The target is a DUF4375 domain-containing protein from unclassified Candidatus Epulonipiscium, possibly a single domain of it.

Target sequence: MNLELTEEEFRTLVDLVYAGNLMLNDMGGEELGPHAKLQQKIFSIANQNGFDSLISFDENLNMYVPTQSYENDEINEWIEEYENTLFFDELVLRFARRDALNYLGDENPNMSPAELEQLQLKYEDMYDEEIEYHGIARLKITPLEVQHVNT

Starting minibinder: MLYSELTPEQKEQFKKDRKKARNFYEYLKKNGYSEFQAKWIVRTVFAPDKLLAFAARSFLRSL

Co-folded model of the target and the binder:
């Protein structure tokens, strides 16, 4: 199979392979996994075809690695934005689900599924607003009860 | 994978693996790798061993 790419398209492919392999974690074993093999192939092509400022061959590790200059690449801003968005979205959903289920168990065990869904949406809105105005600044771990220690 | 889901044997191995990750990171920094490169290498090199990779990510988050 052959794929014709422009220089710009190949530059974008390097970013996709870099970002994708952060998720997949199939490097560093006795044998490279299929994703890591492809990543190393793409990195080697980048190194040989004018992108050596971004990808270099490391003789100590015997592998192609991102350079210090790659840290400034826009892909890392996209990764960070994705990670932050996912973190806060999941935080809101999980807090809201917890609170809705606690209400079902503690206050109204006969709630319908539709009522539970509406309650969860209410809590989602509440936690969205909390995060928007305060981030995590007011989130705390509730202390455990202190046990008396007899001497 | 969560630390709380590990068996006692896996928790002991996790502690050793986290120290291994820290030592490798410091070795890379001492040998001229940038912080960015060292983090990427530590995350990447240990990836196929799921417990080691988990421990390495835990260490990297502490930086």

Every structure and every effect on binding described here is a computed prediction, not a measurement.

What does Ile41His, in the binder's second helix, do to the starting design?

Prediction: Binding is greatly reduced. Ile41 rests against the target's Leu61, whereas the histidine candidate cannot be placed reliably on the target. A polar ring is probably a poor partner for that greasy side chain. The starting design remains the incumbent.

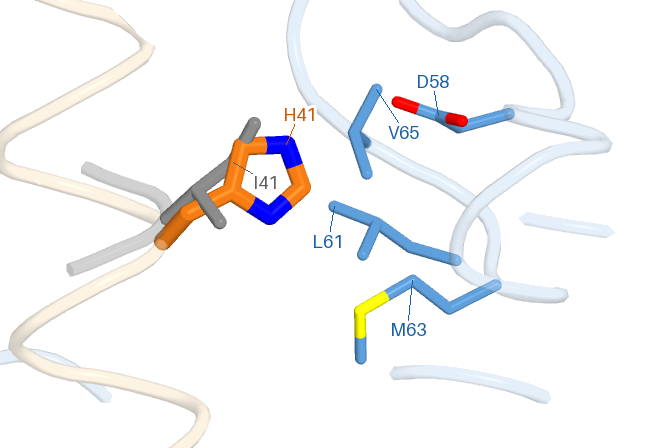
Ile41His beside target Asp58, Leu61, Met63 and Val65, with the old side chain gray, the new one orange and target residues blue. Here and below, any dashes link polar atoms that lie close in one sampled model; the text goes by what most predictions agree on, which may be fewer bonds.

How does Phe36Gln + Phe46Ala, in the same helix, compare with the incumbent?

Prediction: Binding is sharply reduced, and no dependable complex emerges. Phe36 lies against target Tyr18, Pro66, Tyr70 and Glu71, a ring-rich patch that glutamine may cover poorly. Phe46 has no consistent target contact but could support the binder's fold, so neither swap can be singled out.

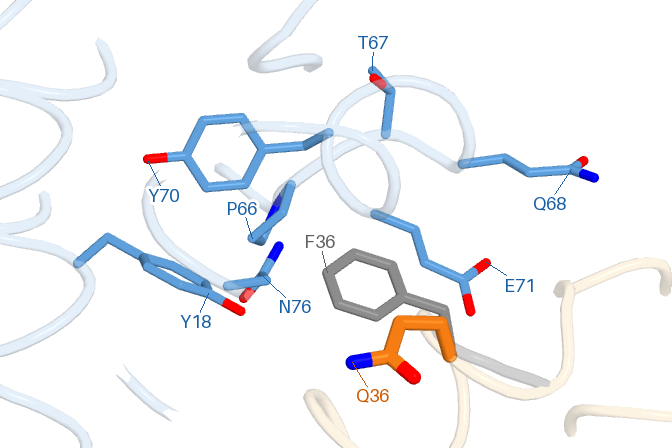
Phe36Gln, overlaid on the earlier design's pose, near target Tyr18, Pro66, Tyr70 and Glu71.

What follows from Trp40Phe + Val45Leu, also in the second helix?

Prediction: Binding is reduced, and the candidate's position is uncertain. Trp40 touches target Tyr18, Phe43, Met63, Val65 and Pro66, while Val45 only grazes Met27, Gly28 and Met63. One side chain shrinks and the other grows, and this pairing cannot separate their effects.

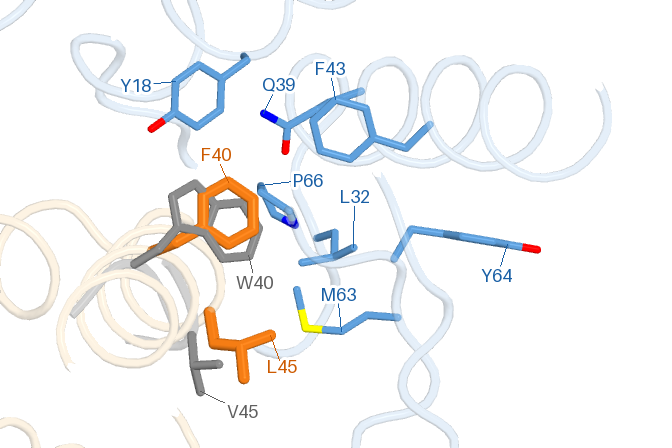
Trp40Phe + Val45Leu with target Tyr18, Leu32, Phe43, Met63 and Pro66.

How does the binder respond to Tyr33Ile + Arg43Glu?

Prediction: Binding is much reduced, with no settled pose. Tyr33, in the loop before the second helix, leans on target Asp58 and hydrogen-bonds to it, and Arg43 hydrogen-bonds to the backbone of target Leu22. Neither new side chain can donate such a bond, so either swap could be responsible.

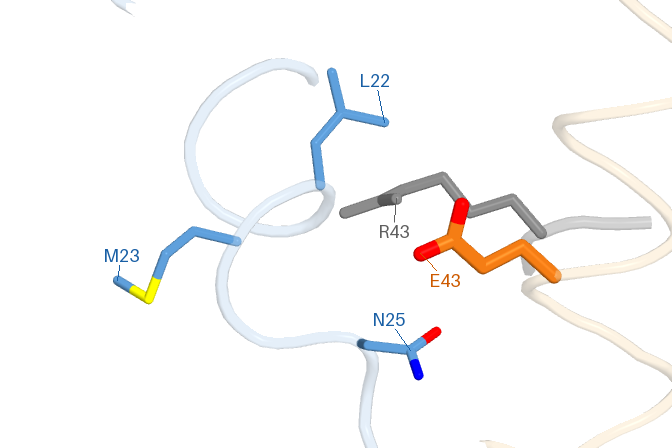
Arg43Glu near target Leu22, Met23 and Asn25.

What about Tyr33Ile alone?

Prediction: Binding is again greatly reduced, and the pose is unreliable. Isoleucine lacks both the ring and the hydroxyl that meet target Asp58, which likely explains the loss. This swap suffices for a large drop, leaving the effect of Arg43Glu unknown.

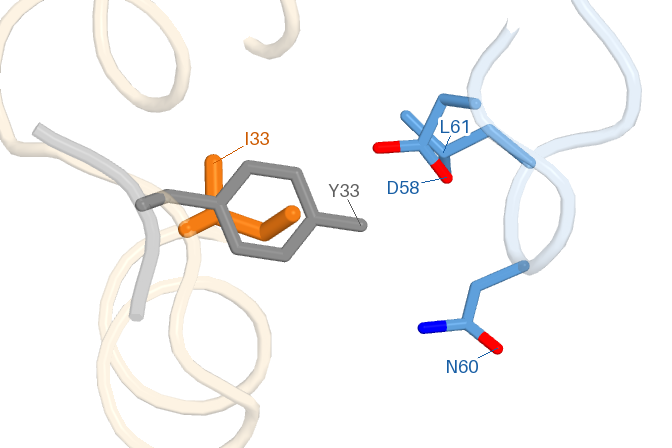
Tyr33Ile beside target Asp58, Asn60 and Leu61.

Where does Arg43Asp + Ala47Pro leave the design?

Prediction: Binding is reduced, without a trustworthy pose. Aspartate cannot reproduce Arg43's bond to the backbone of target Leu22. Ala47, in the loop after the second helix, sits against target Asn25, and proline could distort that loop. Either may contribute.

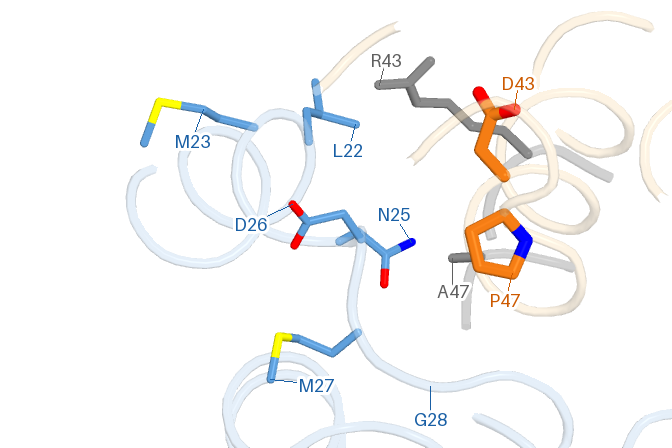
Arg43Asp + Ala47Pro with target Leu22, Asn25, Asp26 and Met27.

What happens with Trp40Phe alone?

Prediction: Binding is improved, and this candidate becomes the incumbent. Phe40 keeps target Tyr18, Val65 and Pro66 but gives up Phe43 and Met63. Binder Tyr33 now reaches target Leu61, and binder Gln37 and Ile41 meet target Val65, although Gln37 leaves Thr67. The smaller ring may let the helix settle more comfortably. The result also implicates Val45Leu in the earlier pair's decline.

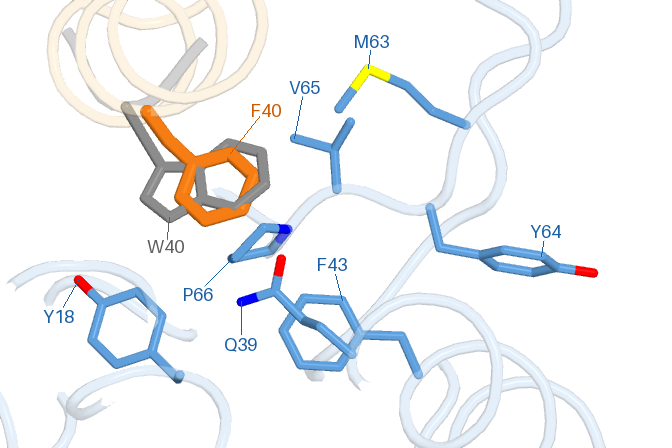
Trp40Phe among target Tyr18, Phe43, Met63, Val65 and Pro66.

With Phe40 in place, what does Ala47Arg do?

Prediction: Binding is heavily reduced, and the candidate finds no convincing placement. In the incumbent, Ala47 touches target Asn25 and forms a backbone-to-backbone hydrogen bond with target Gly29. So close an approach may leave little room for arginine.

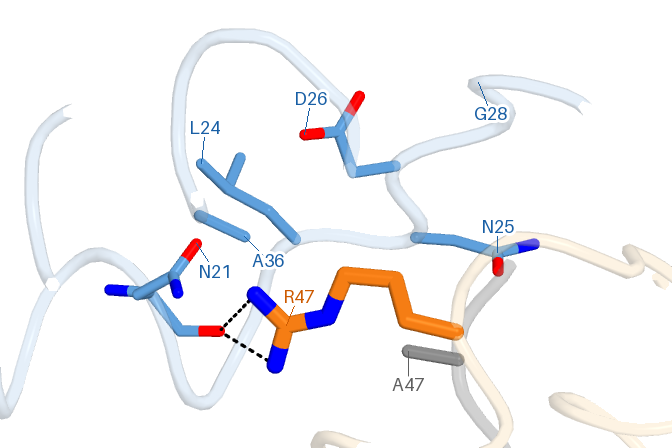
Ala47Arg near target Asn21, Leu24, Asn25, Asp26 and Gly28.

How does Phe36Asn fare?

Prediction: Binding is reduced. Phe36 spans target Tyr18, Pro66, Thr67, Tyr70 and Glu71, but asparagine reaches only Glu71. Binder Ser34 gains a hydrogen bond to that glutamate, while binder Gln37 loses target Val65. The new bond apparently cannot replace a broad aromatic surface.

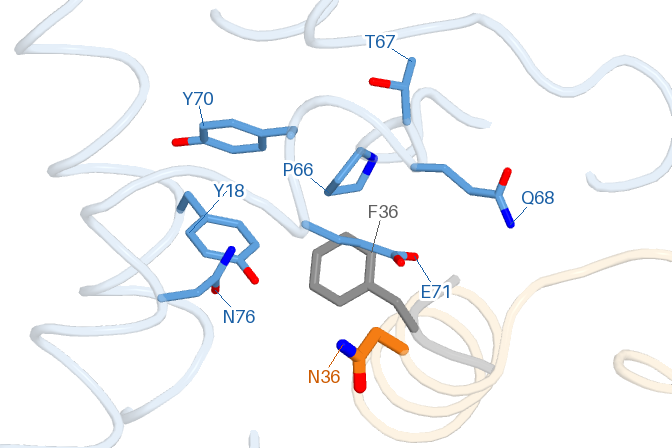
Phe36Asn with target Tyr18, Pro66, Thr67, Tyr70 and Glu71.

What is the effect of Ala53Lys, in the binder's third helix?

Prediction: Binding is strongly reduced, leaving the pose in doubt. Ala53 just brushes the target from Asn25 to Gly28. Lysine might seem to complement target Asp26, but its length probably crowds this stretch.

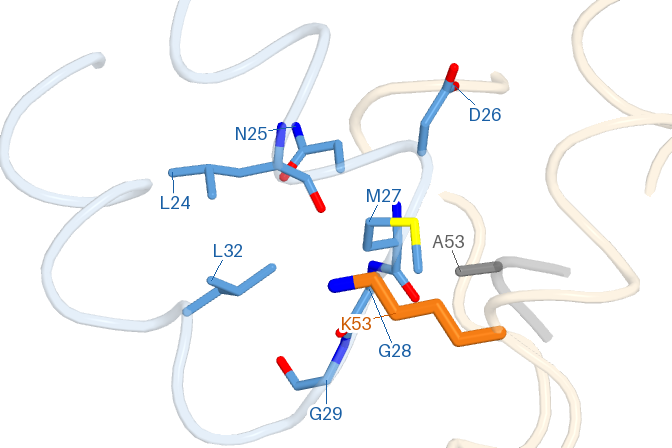
Ala53Lys, overlaid on the earlier design's pose, near target Asn25, Asp26, Met27 and Gly28.

How does Tyr33Leu + Ala47Val compare?

Prediction: Binding is greatly reduced, and no reliable arrangement appears. Tyr33 touches target Asp58 and Leu61, and leucine cannot keep its hydrogen bond to Asp58. Valine adds a branch where Ala47 meets target Asn25 and Gly29. Both are plausible causes.

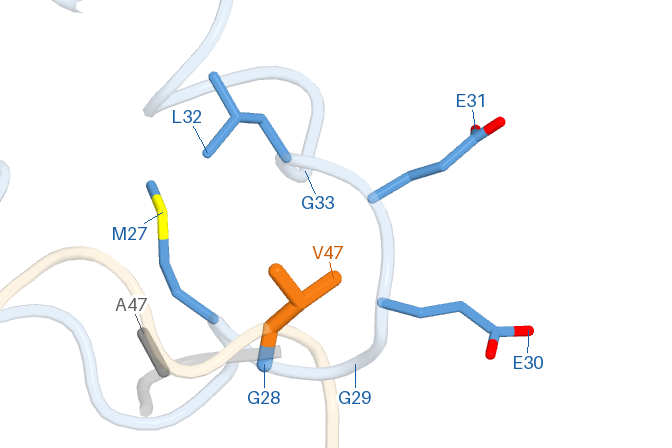
Ala47Val beside the target stretch from Met27 to Gly33.

What does Ala47His do?

Prediction: Binding is reduced by a wide margin, again with an uncertain pose. Like arginine, histidine is probably too bulky for alanine's niche by target Asn25 and Gly29.

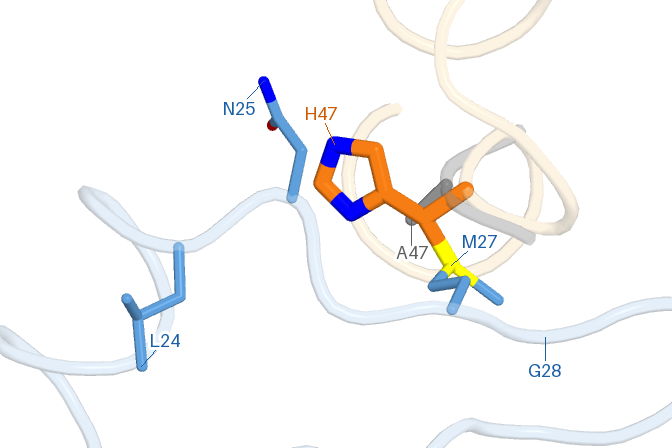
Ala47His near target Leu24, Asn25, Met27 and Gly28.

What comes of Pro48Glu, in the same loop?

Prediction: Binding is improved, making this the new incumbent. Proline and glutamate both form a backbone hydrogen bond with the backbone of target Glu30, and binder Gln37 loses its contact with target Val65. These contacts do not explain the gain, though removing proline's ring may let the loop relax.

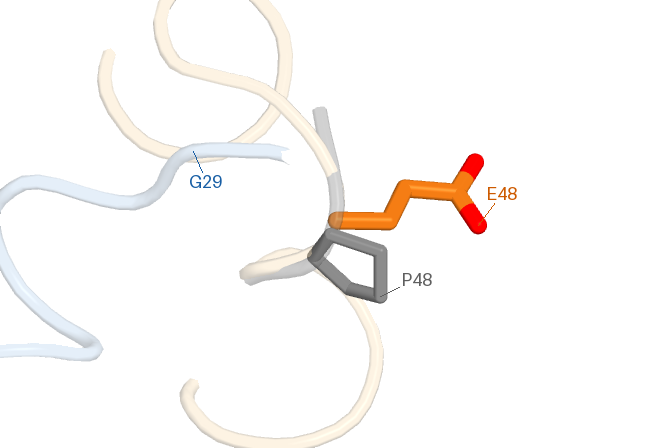
Pro48Glu beside target Gly29.

With Glu48 carried forward, how does Arg18Tyr + Asp49Asn perform?

Prediction: Binding is improved, and both swaps join the incumbent. Position 18, in the binder's first helix, has no consistent target contact before or after. Loop position 49 skims target Gly28, Gly29 and Glu30 in both designs, and binder Phe40 loses target Val65. Removing a negative charge near Glu30 could help, but the contacts do not account for the gain, and neither swap is tested alone.

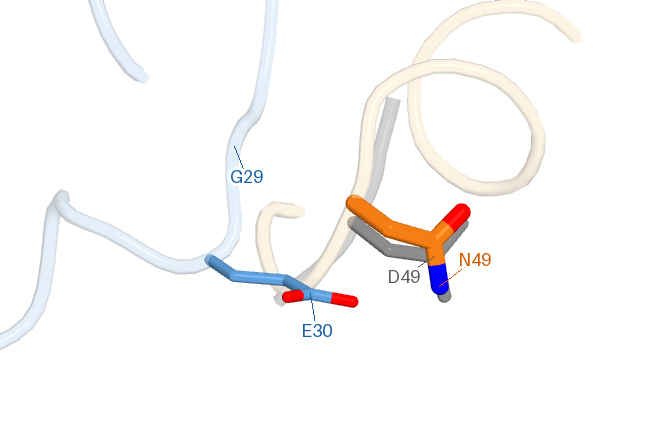
Asp49Asn near target Gly29 and Glu30.

What does Ala47Glu do to this incumbent?

Prediction: Binding is greatly reduced. Glutamate keeps the backbone bond to target Gly29 and hydrogen-bonds to Asn25, which alanine simply rests against. Binder Phe40 regains target Val65 and binder Arg43 bonds to the backbone of target Leu22, while binder Gln37 loses target Thr67. The contacts alone do not explain the drop. Every replacement tried here is larger than alanine, suggesting a limit on size.

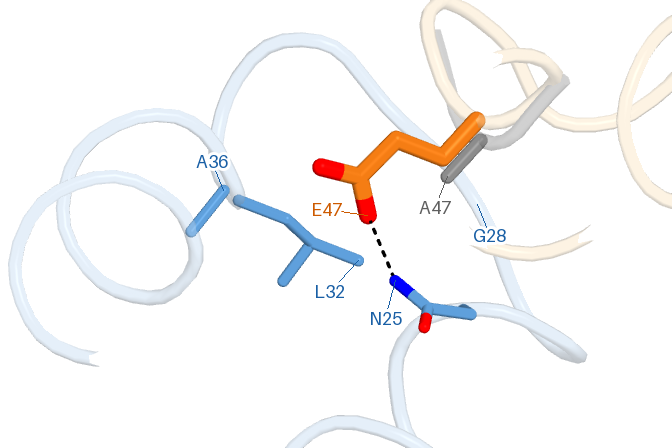
Ala47Glu with target Asn25, Gly28, Leu32 and Ala36.

How does Ser4Ala, near the binder's amino terminus, compare?

Prediction: Binding is essentially unchanged. Neither residue makes a consistent contact with the target, so the lost hydroxyl probably matters little. The incumbent keeps Ser4.

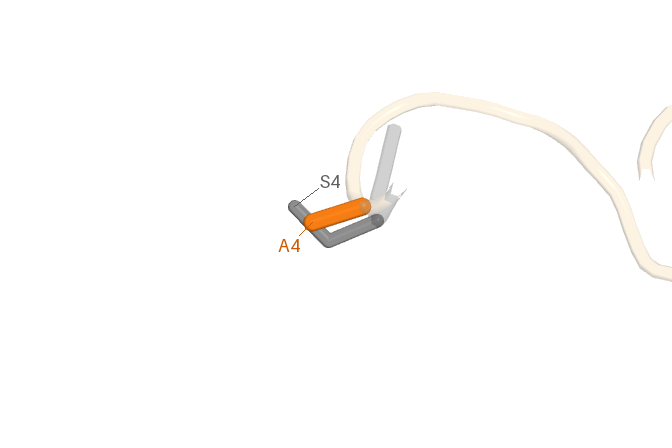
Ser4Ala, with no target residue close enough to be drawn.

The best design overall carries Arg18Tyr + Trp40Phe + Pro48Glu + Asp49Asn. Its predicted binding is greatly improved over the start, and its interface is modelled with confidence.

Final sequence: MLYSELTPEQKEQFKKDYKKARNFYEYLKKNGYSEFQAKFIVRTVFAENKLLAFAARSFLRSL

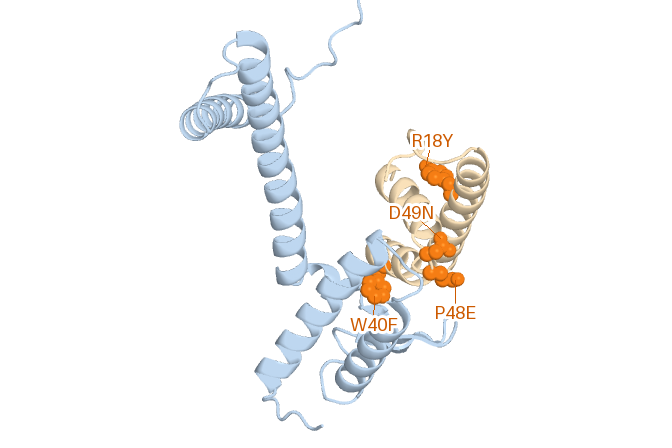
The final complex, with the target pale blue, the binder pale orange and side chains that differ from the start as orange spheres.

The predictions favor a binder whose second helix offers this target hydrophobic side chains: an aromatic ring at position 36 against target Tyr18, Pro66 and Tyr70, phenylalanine over tryptophan at 40 against Tyr18 and Pro66, and isoleucine at 41 against Leu61 and Val65. At one end, binder Tyr33 supplies a ring and a hydrogen bond for target Asp58. At the other, a small Ala47 and Glu48 bond through their backbones to target Gly29 and Glu30.

In the final model, binder Gln37 also bonds to the backbone of target Pro66, and target Asp26 receives a salt bridge from binder Arg43 and a backbone hydrogen bond from binder Arg57, though no candidate isolates these roles. The predictions disfavor polar replacements at binder positions 36 and 41, aliphatic ones at 33, and added bulk at 47, 53 and probably 45.